# Side-chain replacements in an antibody Fv against a Streptomyces DUF4232 protein

The target is a DUF4232 domain-containing protein from Streptomyces.

Target sequence: MAIEAGSVCTSLTDRRYEVSCGTTAFGDIRYNCTAGQRVRCPRTAAVTLRNVGRIPMAVIVVSGVREGDRRFAPPTALAPGSTVTLRPRPEGGYFFDILVRSVKPGHGVVKVLAVR

Starting Fv, with each chain numbered sequentially: VH: DVQLQESGPSLVKPSQTLSLTCSVTGDSITNGLWSWIRKFPGNRLEYMGYVDYGGSAYYNPSLKSRISITRDTSKNQYYLDLNSVTTEDTATYYCANRNLDYWGQGTLVTVSA VL: DIVLTQSPATLSVTPGNSVSLSCRASQSVSSVLHWYQQKSHESPRLLIKYASTLESGIPSRFSGSGSGTDFTLSINSVETEDFGMYFCQQEYSSPPTFGGGTKLEIK

The predicted pose of the binder on its target:
Amino acid sequence: MAIEAGSVCTSLTDRRYEVSCGTTAFGDIRYNCTAGQRVRCPRTAAVTLRNVGRIPMAVIVVSGVREGDRRFAPPTALAPGSTVTLRPRPEGGYFFDILVRSVKPGHGVVKVLAVR
Amino acid sequence: DVQLQESGPSLVKPSQTLSLTCSVTGDSITNGLWSWIRKFPGNRLEYMGYVDYGGSAYYNPSLKSRISITRDTSKNQYYLDLNSVTTEDTATYYCANRNLDYWGQGTLVTVSA
Amino acid sequence: DIVLTQSPATLSVTPGNSVSLSCRASQSVSSVLHWYQQKSHESPRLLIKYASTLESGIPSRFSGSGSGTDFTLSINSVETEDFGMYFCQQEYSSPPTFGGGTKLEIK
């Protein structure tokens, strides 16, 4: 299930681990690409998120320059009502995933506003 | 209240495949990313890889020709297979979530003729 | 691979004294550096995440600092339960790597 504008990711406060918000495919957060296929996997340039819940959230971009080179960015805080645009590092690289978790007790709710 | 438990053989012969199971209770494995880590004699730790929500795996390049991490969501388990082992693969093997908040108790696997 | 060098390899301390453990990275890991404690016959226990954030349930006598390549774990007023191995770990760049550890032992 590909993330798109309007998609919602939830995280539960009783978890001590991160939850993936992406499709989790080879090479891209949106597209389920099969390794070794001739078809080039489309690449996501940016994802804009809003915290539509009542608790603070942390979000982590997973990106890299090539398929096996996953880098986990430091967490970006996303306060209730706040918006953030996430991009791969380096720009133009692979956008593998977004990990989300709640920072305080309560259900965390993050809405995807835009995908490019 | 997530718990992880390793299981599998404690002795494996050289050239065989080392196969371990991690059983997860307290949450669905589809809600996280799940790792294998090993600790060699002499206290050196090595991150082996993880399997993500969609079942795709990342592997440490030092192991990539020999390692497979898979899962069975109906059993709430994920697995390590390490092919063509040698005595240098003797270690305590841990399952854990990706951000290493939850660890299993560890299982010692000895590779010996 | 990013090499993490921990020093000292062994640190002997009398309970009640304070100590600092060093972890140096071969290249920048930003702040994506974590600290673990492992006692004999136990699994590693996360103490500090992202260089300085104390994990829930960890005593406040533990603290972490640093960014880039130089990181420090500090224990203020060591207690007898603190003896064991301490590891740093980076996950900024693949593959994630661990330091060689510092053994904290009673003097």

All structures and binding effects described here come from a prediction model, not from laboratory measurements.

## 1. Light Y50R

The predicted grip of the light Y50R variant on the target loosens sharply. In the starting design, our first template, this CDR-L2 tyrosine rests against target P75. With arginine, the model finds no reliable binding arrangement. Aromatic rings stack well on proline, and a flexible, charged side chain is probably a poor substitute.

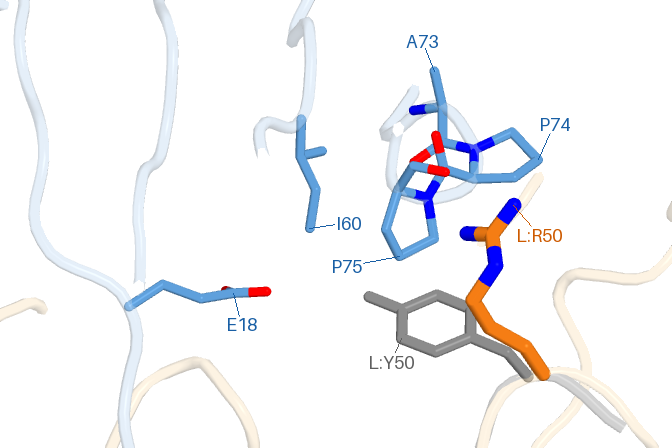
Light Y50R overlaid on the template's pose near target P74 and P75, with the old side chain gray, the new one orange and target residues blue. Throughout, dashed lines are the polar contacts of just the one model drawn; the description keeps to bonds found in a majority of the models.

## 2. Heavy N31T

With heavy N31T, the binder is predicted to bind about as before. The CDR-H1 asparagine only grazes target Y17, E18 and V19, while threonine leans on target L12. This looks like an even trade of minor contacts, and the template keeps asparagine.

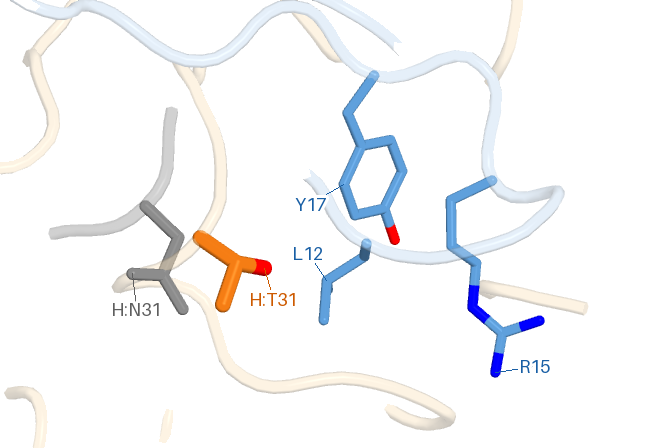
Heavy N31T with target L12, R15 and Y17.

## 3. Heavy Y50L and R98M

Carrying heavy Y50L and R98M, the binder is severely impaired in modelled binding relative to the template. Heavy R98 in CDR-H3 forms a salt bridge with target E18 and lies against target F72, whereas heavy Y50 in CDR-H2 just brushes target R70 and F72. The variant cannot be placed with confidence. Losing the salt bridge is the likelier cause, though the two replacements are not separated.

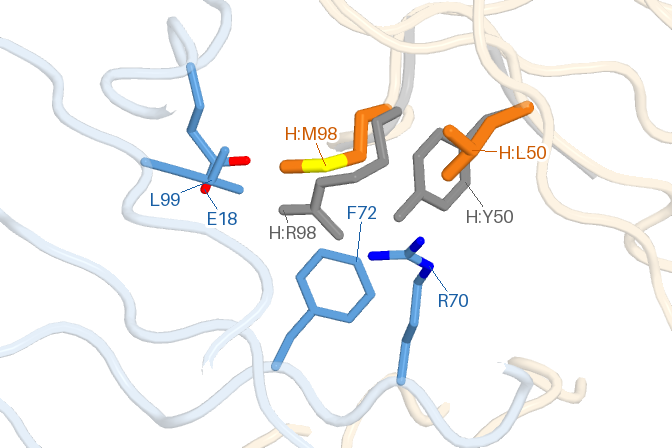
Heavy R98M and Y50L overlaid on the template's pose, with target E18, R70, F72 and L99.

## 4. Light V32D

Here's what light V32D does to this binder: it lowers predicted affinity. The CDR-L1 valine sits against target P74, and with aspartate the docking becomes uncertain. A carboxylate would have to shed water beside a nonpolar ring that offers no hydrogen bond in return, which may explain the loss.

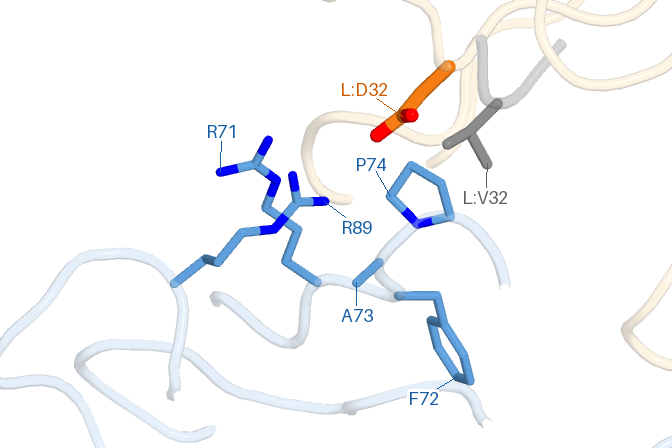
Light V32D with target F72, A73 and P74.

## 5. Heavy Y50H and Y102S

Adding heavy Y50H and Y102S should make binding much weaker in the model. Heavy Y102 in CDR-H3 contacts target Y17, while heavy Y50 is only marginally involved. No dependable complex emerges. Serine is probably too small to replace the aromatic contact, but both variants that alter heavy Y50 fare badly, so that residue may matter too.

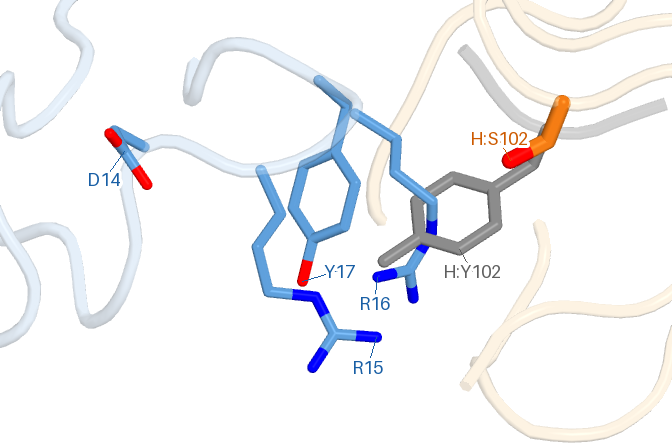
Heavy Y102S with target R15, R16 and Y17.

## 6. Heavy N31D, Y58R and N97T

The computed grip of the heavy N31D, Y58R and N97T variant tightens. In CDR-H2, heavy Y58 simply lies against target R70. Arginine keeps that contact despite the like charge, and adds a salt bridge to target E67 and a hydrogen bond to the backbone of target A25.

Heavy D31 and heavy T97 (CDR-H3) settle against target V19 and Y17 respectively, which the asparagines only skim. Elsewhere, heavy Y53 reaches target T23, and light E91 comes near the similarly charged target E18. The arginine's polar contacts are a plausible source of the gain, but no variant isolates them. All three replacements enter the template.

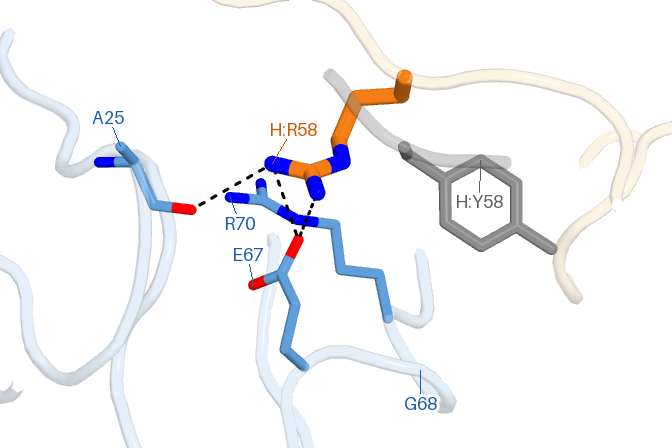
Heavy Y58R with target A25, E67 and R70.

## 7. Heavy D52E, R98I and D101R

With heavy D52E, R98I and D101R, the binder is expected to bind far less readily. Heavy D52 in CDR-H2 has no consistent partner, and heavy D101 in CDR-H3 lightly touches target R16. The variant has no trustworthy pose, so the explanation is inferred: isoleucine cannot pair with target E18, and the new arginine may repel target R16. The template stands.

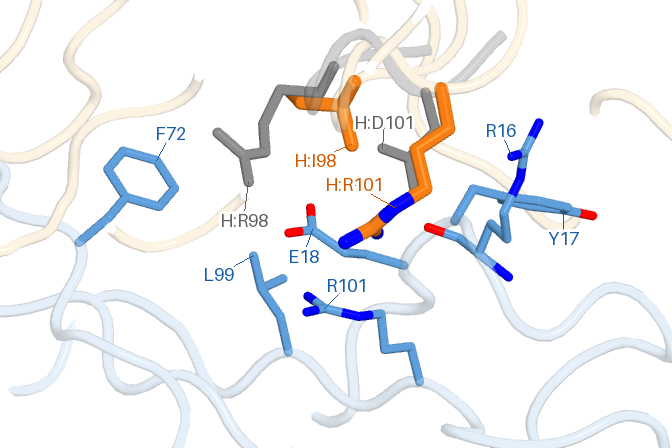
Heavy R98I and D101R overlaid on the template's pose, with target R16, E18 and F72.

## 8. Heavy D27Y and D52Y

Carrying heavy D27Y and D52Y, the binder improves on the template in predicted binding. In CDR-H1, position 27 trades a hydrogen bond to target Y17 for packing against target T13 and Y17. Heavy Y52 just reaches target T24, A25 and R70, where aspartate makes no lasting contact.

Two contacts disappear: heavy V2 with target Y17, and heavy Y53 with target S20. The added ring surface may outweigh these losses, though neither tyrosine can be credited alone. Both are carried forward.

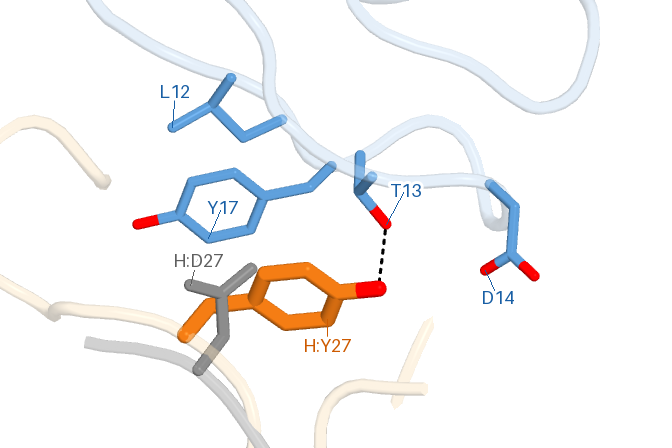
Heavy D27Y with target T13 and Y17.

## 9. Heavy D31N

Here's what heavy D31N, a return to the starting residue, does: it raises predicted affinity. Contact with target V19 remains, while a backbone hydrogen bond to target S20 goes. Nearby, heavy Y52 now meets target S20 and hydrogen-bonds to target D97, and heavy Y53 leaves target T23.

Removing a negative charge may let the heavy loops sit better on a surface bearing target E18 and D97. It also suggests that variant 6 owes its gain to its other replacements. This variant becomes the template.

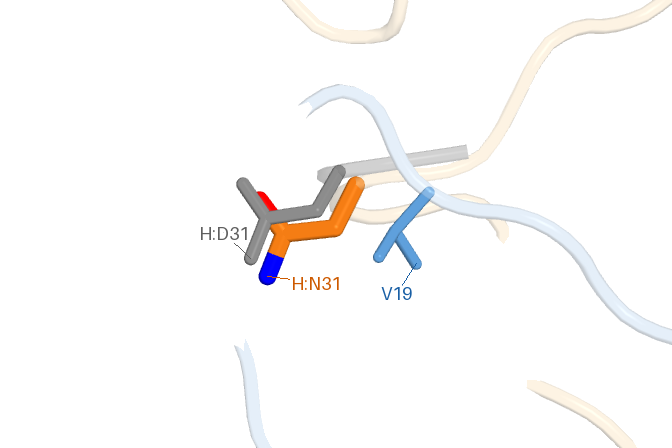
Heavy D31N with target V19.

## 10. Heavy Y52F

Adding heavy Y52F is expected to make binding weaker. Tyrosine contacts target S20 and T24 and hydrogen-bonds to target D97, whereas phenylalanine rests on target T23 instead. Only the hydroxyl differs, so its bond probably helps hold the ring in place. The template keeps tyrosine.

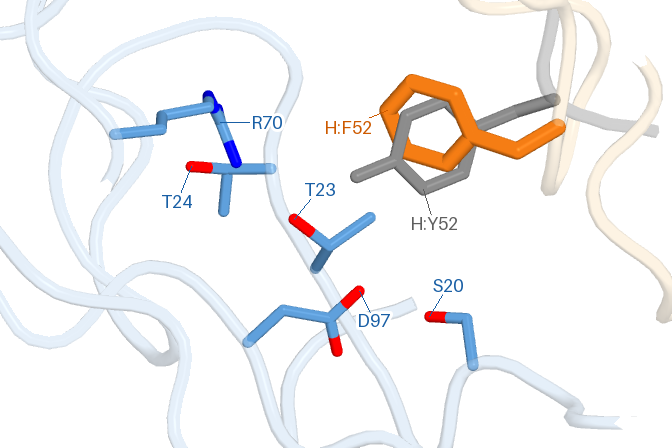
Heavy Y52F with target S20, T23, T24 and D97.

## 11. Heavy S56V

The modelled grip of the heavy S56V variant loosens. This CDR-H2 serine hardly reaches target T24, and valine finds no stable partner. The hydrogen bond from heavy Y52 to target D97 also vanishes, so the branched side chain may act indirectly by shifting the loop.

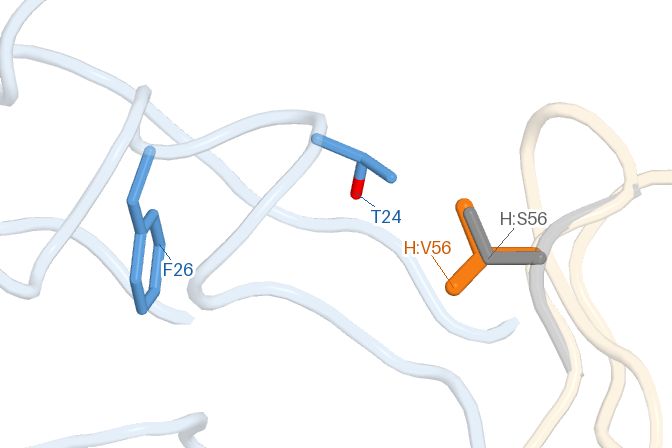
Heavy S56V with target T24 and F26.

## 12. Heavy N99S and Y102W, light S94R

With heavy N99S, heavy Y102W and light S94R, the binder is predicted to bind much less readily. In the template's CDR-H3, heavy N99 contacts target E18 and R101, and heavy Y102 now lies against target R16. Light S94 in CDR-L3 hydrogen-bonds to the backbone of target R70 through both its backbone and its side chain. The variant yields no convincing complex, and any of the three replacements could be responsible.

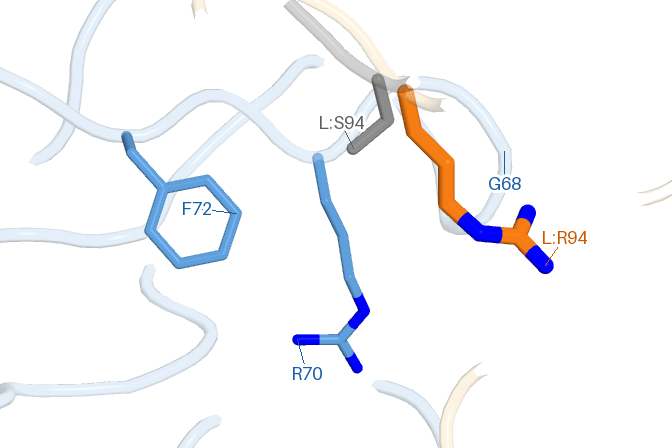
Light S94R with target G68, R70 and F72.

## 13. Heavy Y102W and light S94R

Carrying heavy Y102W and light S94R, the binder is greatly impaired in computed binding against the template. The pose stays unresolved with heavy N99 intact, so this pair is enough to do the damage. Tryptophan may be too bulky beside target R16, or arginine may disrupt the serine's hydrogen bonds and repel target R70.

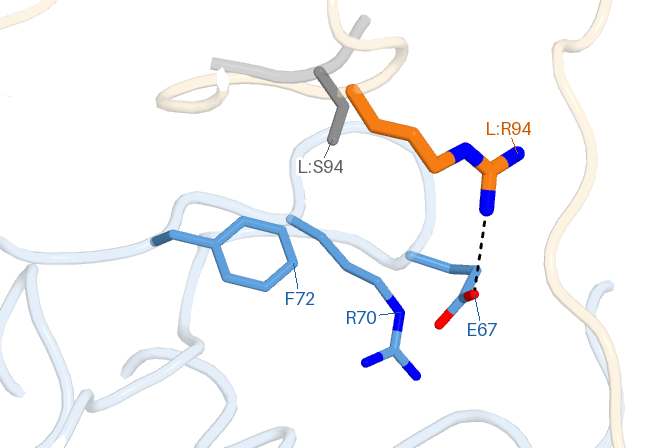
Light S94R with target E67, R70 and F72.

## 14. Heavy S28Q and T97N, light S94R

Here's what heavy S28Q, heavy T97N and light S94R do together: they lower predicted affinity steeply. Neither heavy S28 in CDR-H1 nor heavy T97 holds a steady target contact in the current template, yet the variant again fails to dock reliably. Light S94R is common to three large losses, making it the main suspect, although it is never tested alone.

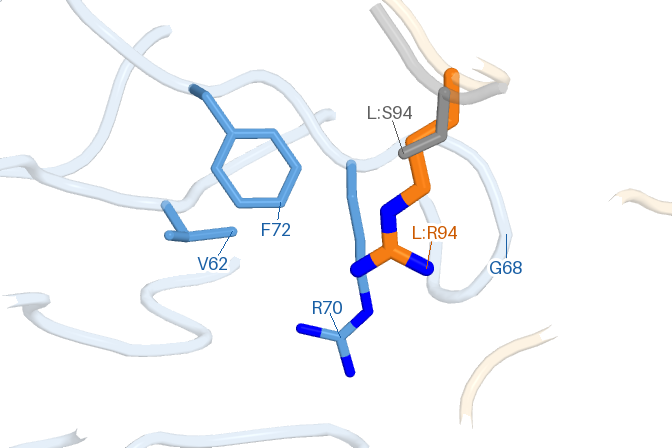
Light S94R overlaid on the template's pose, with target G68, R70 and F72.

## 15. Light E91Y

Adding light E91Y should make predicted binding far weaker. The CDR-L3 glutamate forms a salt bridge with target R101 in the template, and tyrosine exchanges it for contact with target F72. Aromatic packing apparently cannot repay the lost charge pair, perhaps because target R101 also lies near the positive heavy R98.

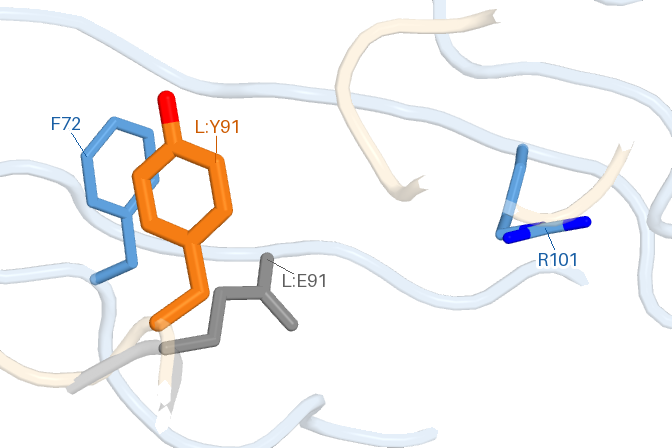
Light E91Y with target F72 and R101.

## 16. Heavy N99R and light E91W

The computed grip of the heavy N99R and light E91W variant loosens drastically. Both original residues engage target R101, and without them the model settles on no clear pose. Tryptophan removes the salt bridge, as tyrosine does, while arginine probably adds repulsion at the same spot. Neither is kept.

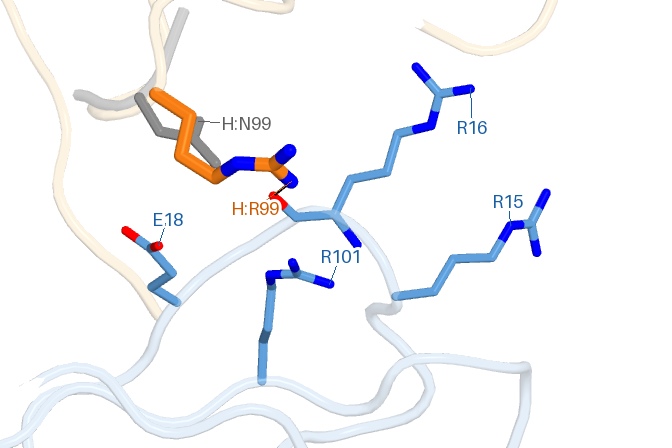
Heavy N99R with target R16, E18 and R101.

## The best design and what the predictions favor

Variant 9 is the best overall, with far better predicted binding than the start and a moderately confident interface. It carries heavy D27Y, D52Y, Y58R and N97T, with the light chain unchanged.

Final sequences: VH: DVQLQESGPSLVKPSQTLSLTCSVTGYSITNGLWSWIRKFPGNRLEYMGYVYYGGSARYNPSLKSRISITRDTSKNQYYLDLNSVTTEDTATYYCATRNLDYWGQGTLVTVSA VL: DIVLTQSPATLSVTPGNSVSLSCRASQSVSSVLHWYQQKSHESPRLLIKYASTLESGIPSRFSGSGSGTDFTLSINSVETEDFGMYFCQQEYSSPPTFGGGTKLEIK

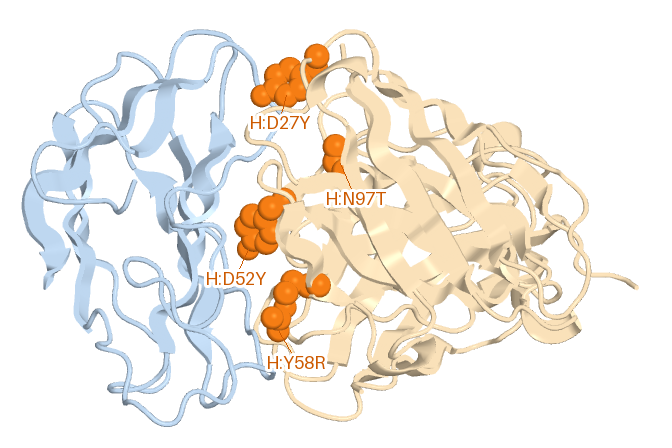
The final complex, with the target pale blue, the binder pale orange and side chains that differ from the start as orange spheres.

The predictions favor matched charges: heavy R98 against target E18, light E91 against target R101, and heavy R58 against target E67. Of these, only light E91 is tested alone. They also favor tyrosines at heavy 27, on target Y17, and at heavy 52, where the hydroxyl reaches target D97. Target P74 and P75 appear to want uncharged packing partners, supplied by light V32 and Y50.

Around these contacts, the model prefers a neutral residue at heavy 31 and serine at heavy 56. Evidence from combined replacements also supports keeping light S94, heavy Y50 and heavy Y102. The changes to avoid, by these predictions, are charges against the target's proline pair, hydrophobic side chains in place of salt bridges, and probably arginines beside target arginines, unless they gain an acidic partner as heavy R58 does.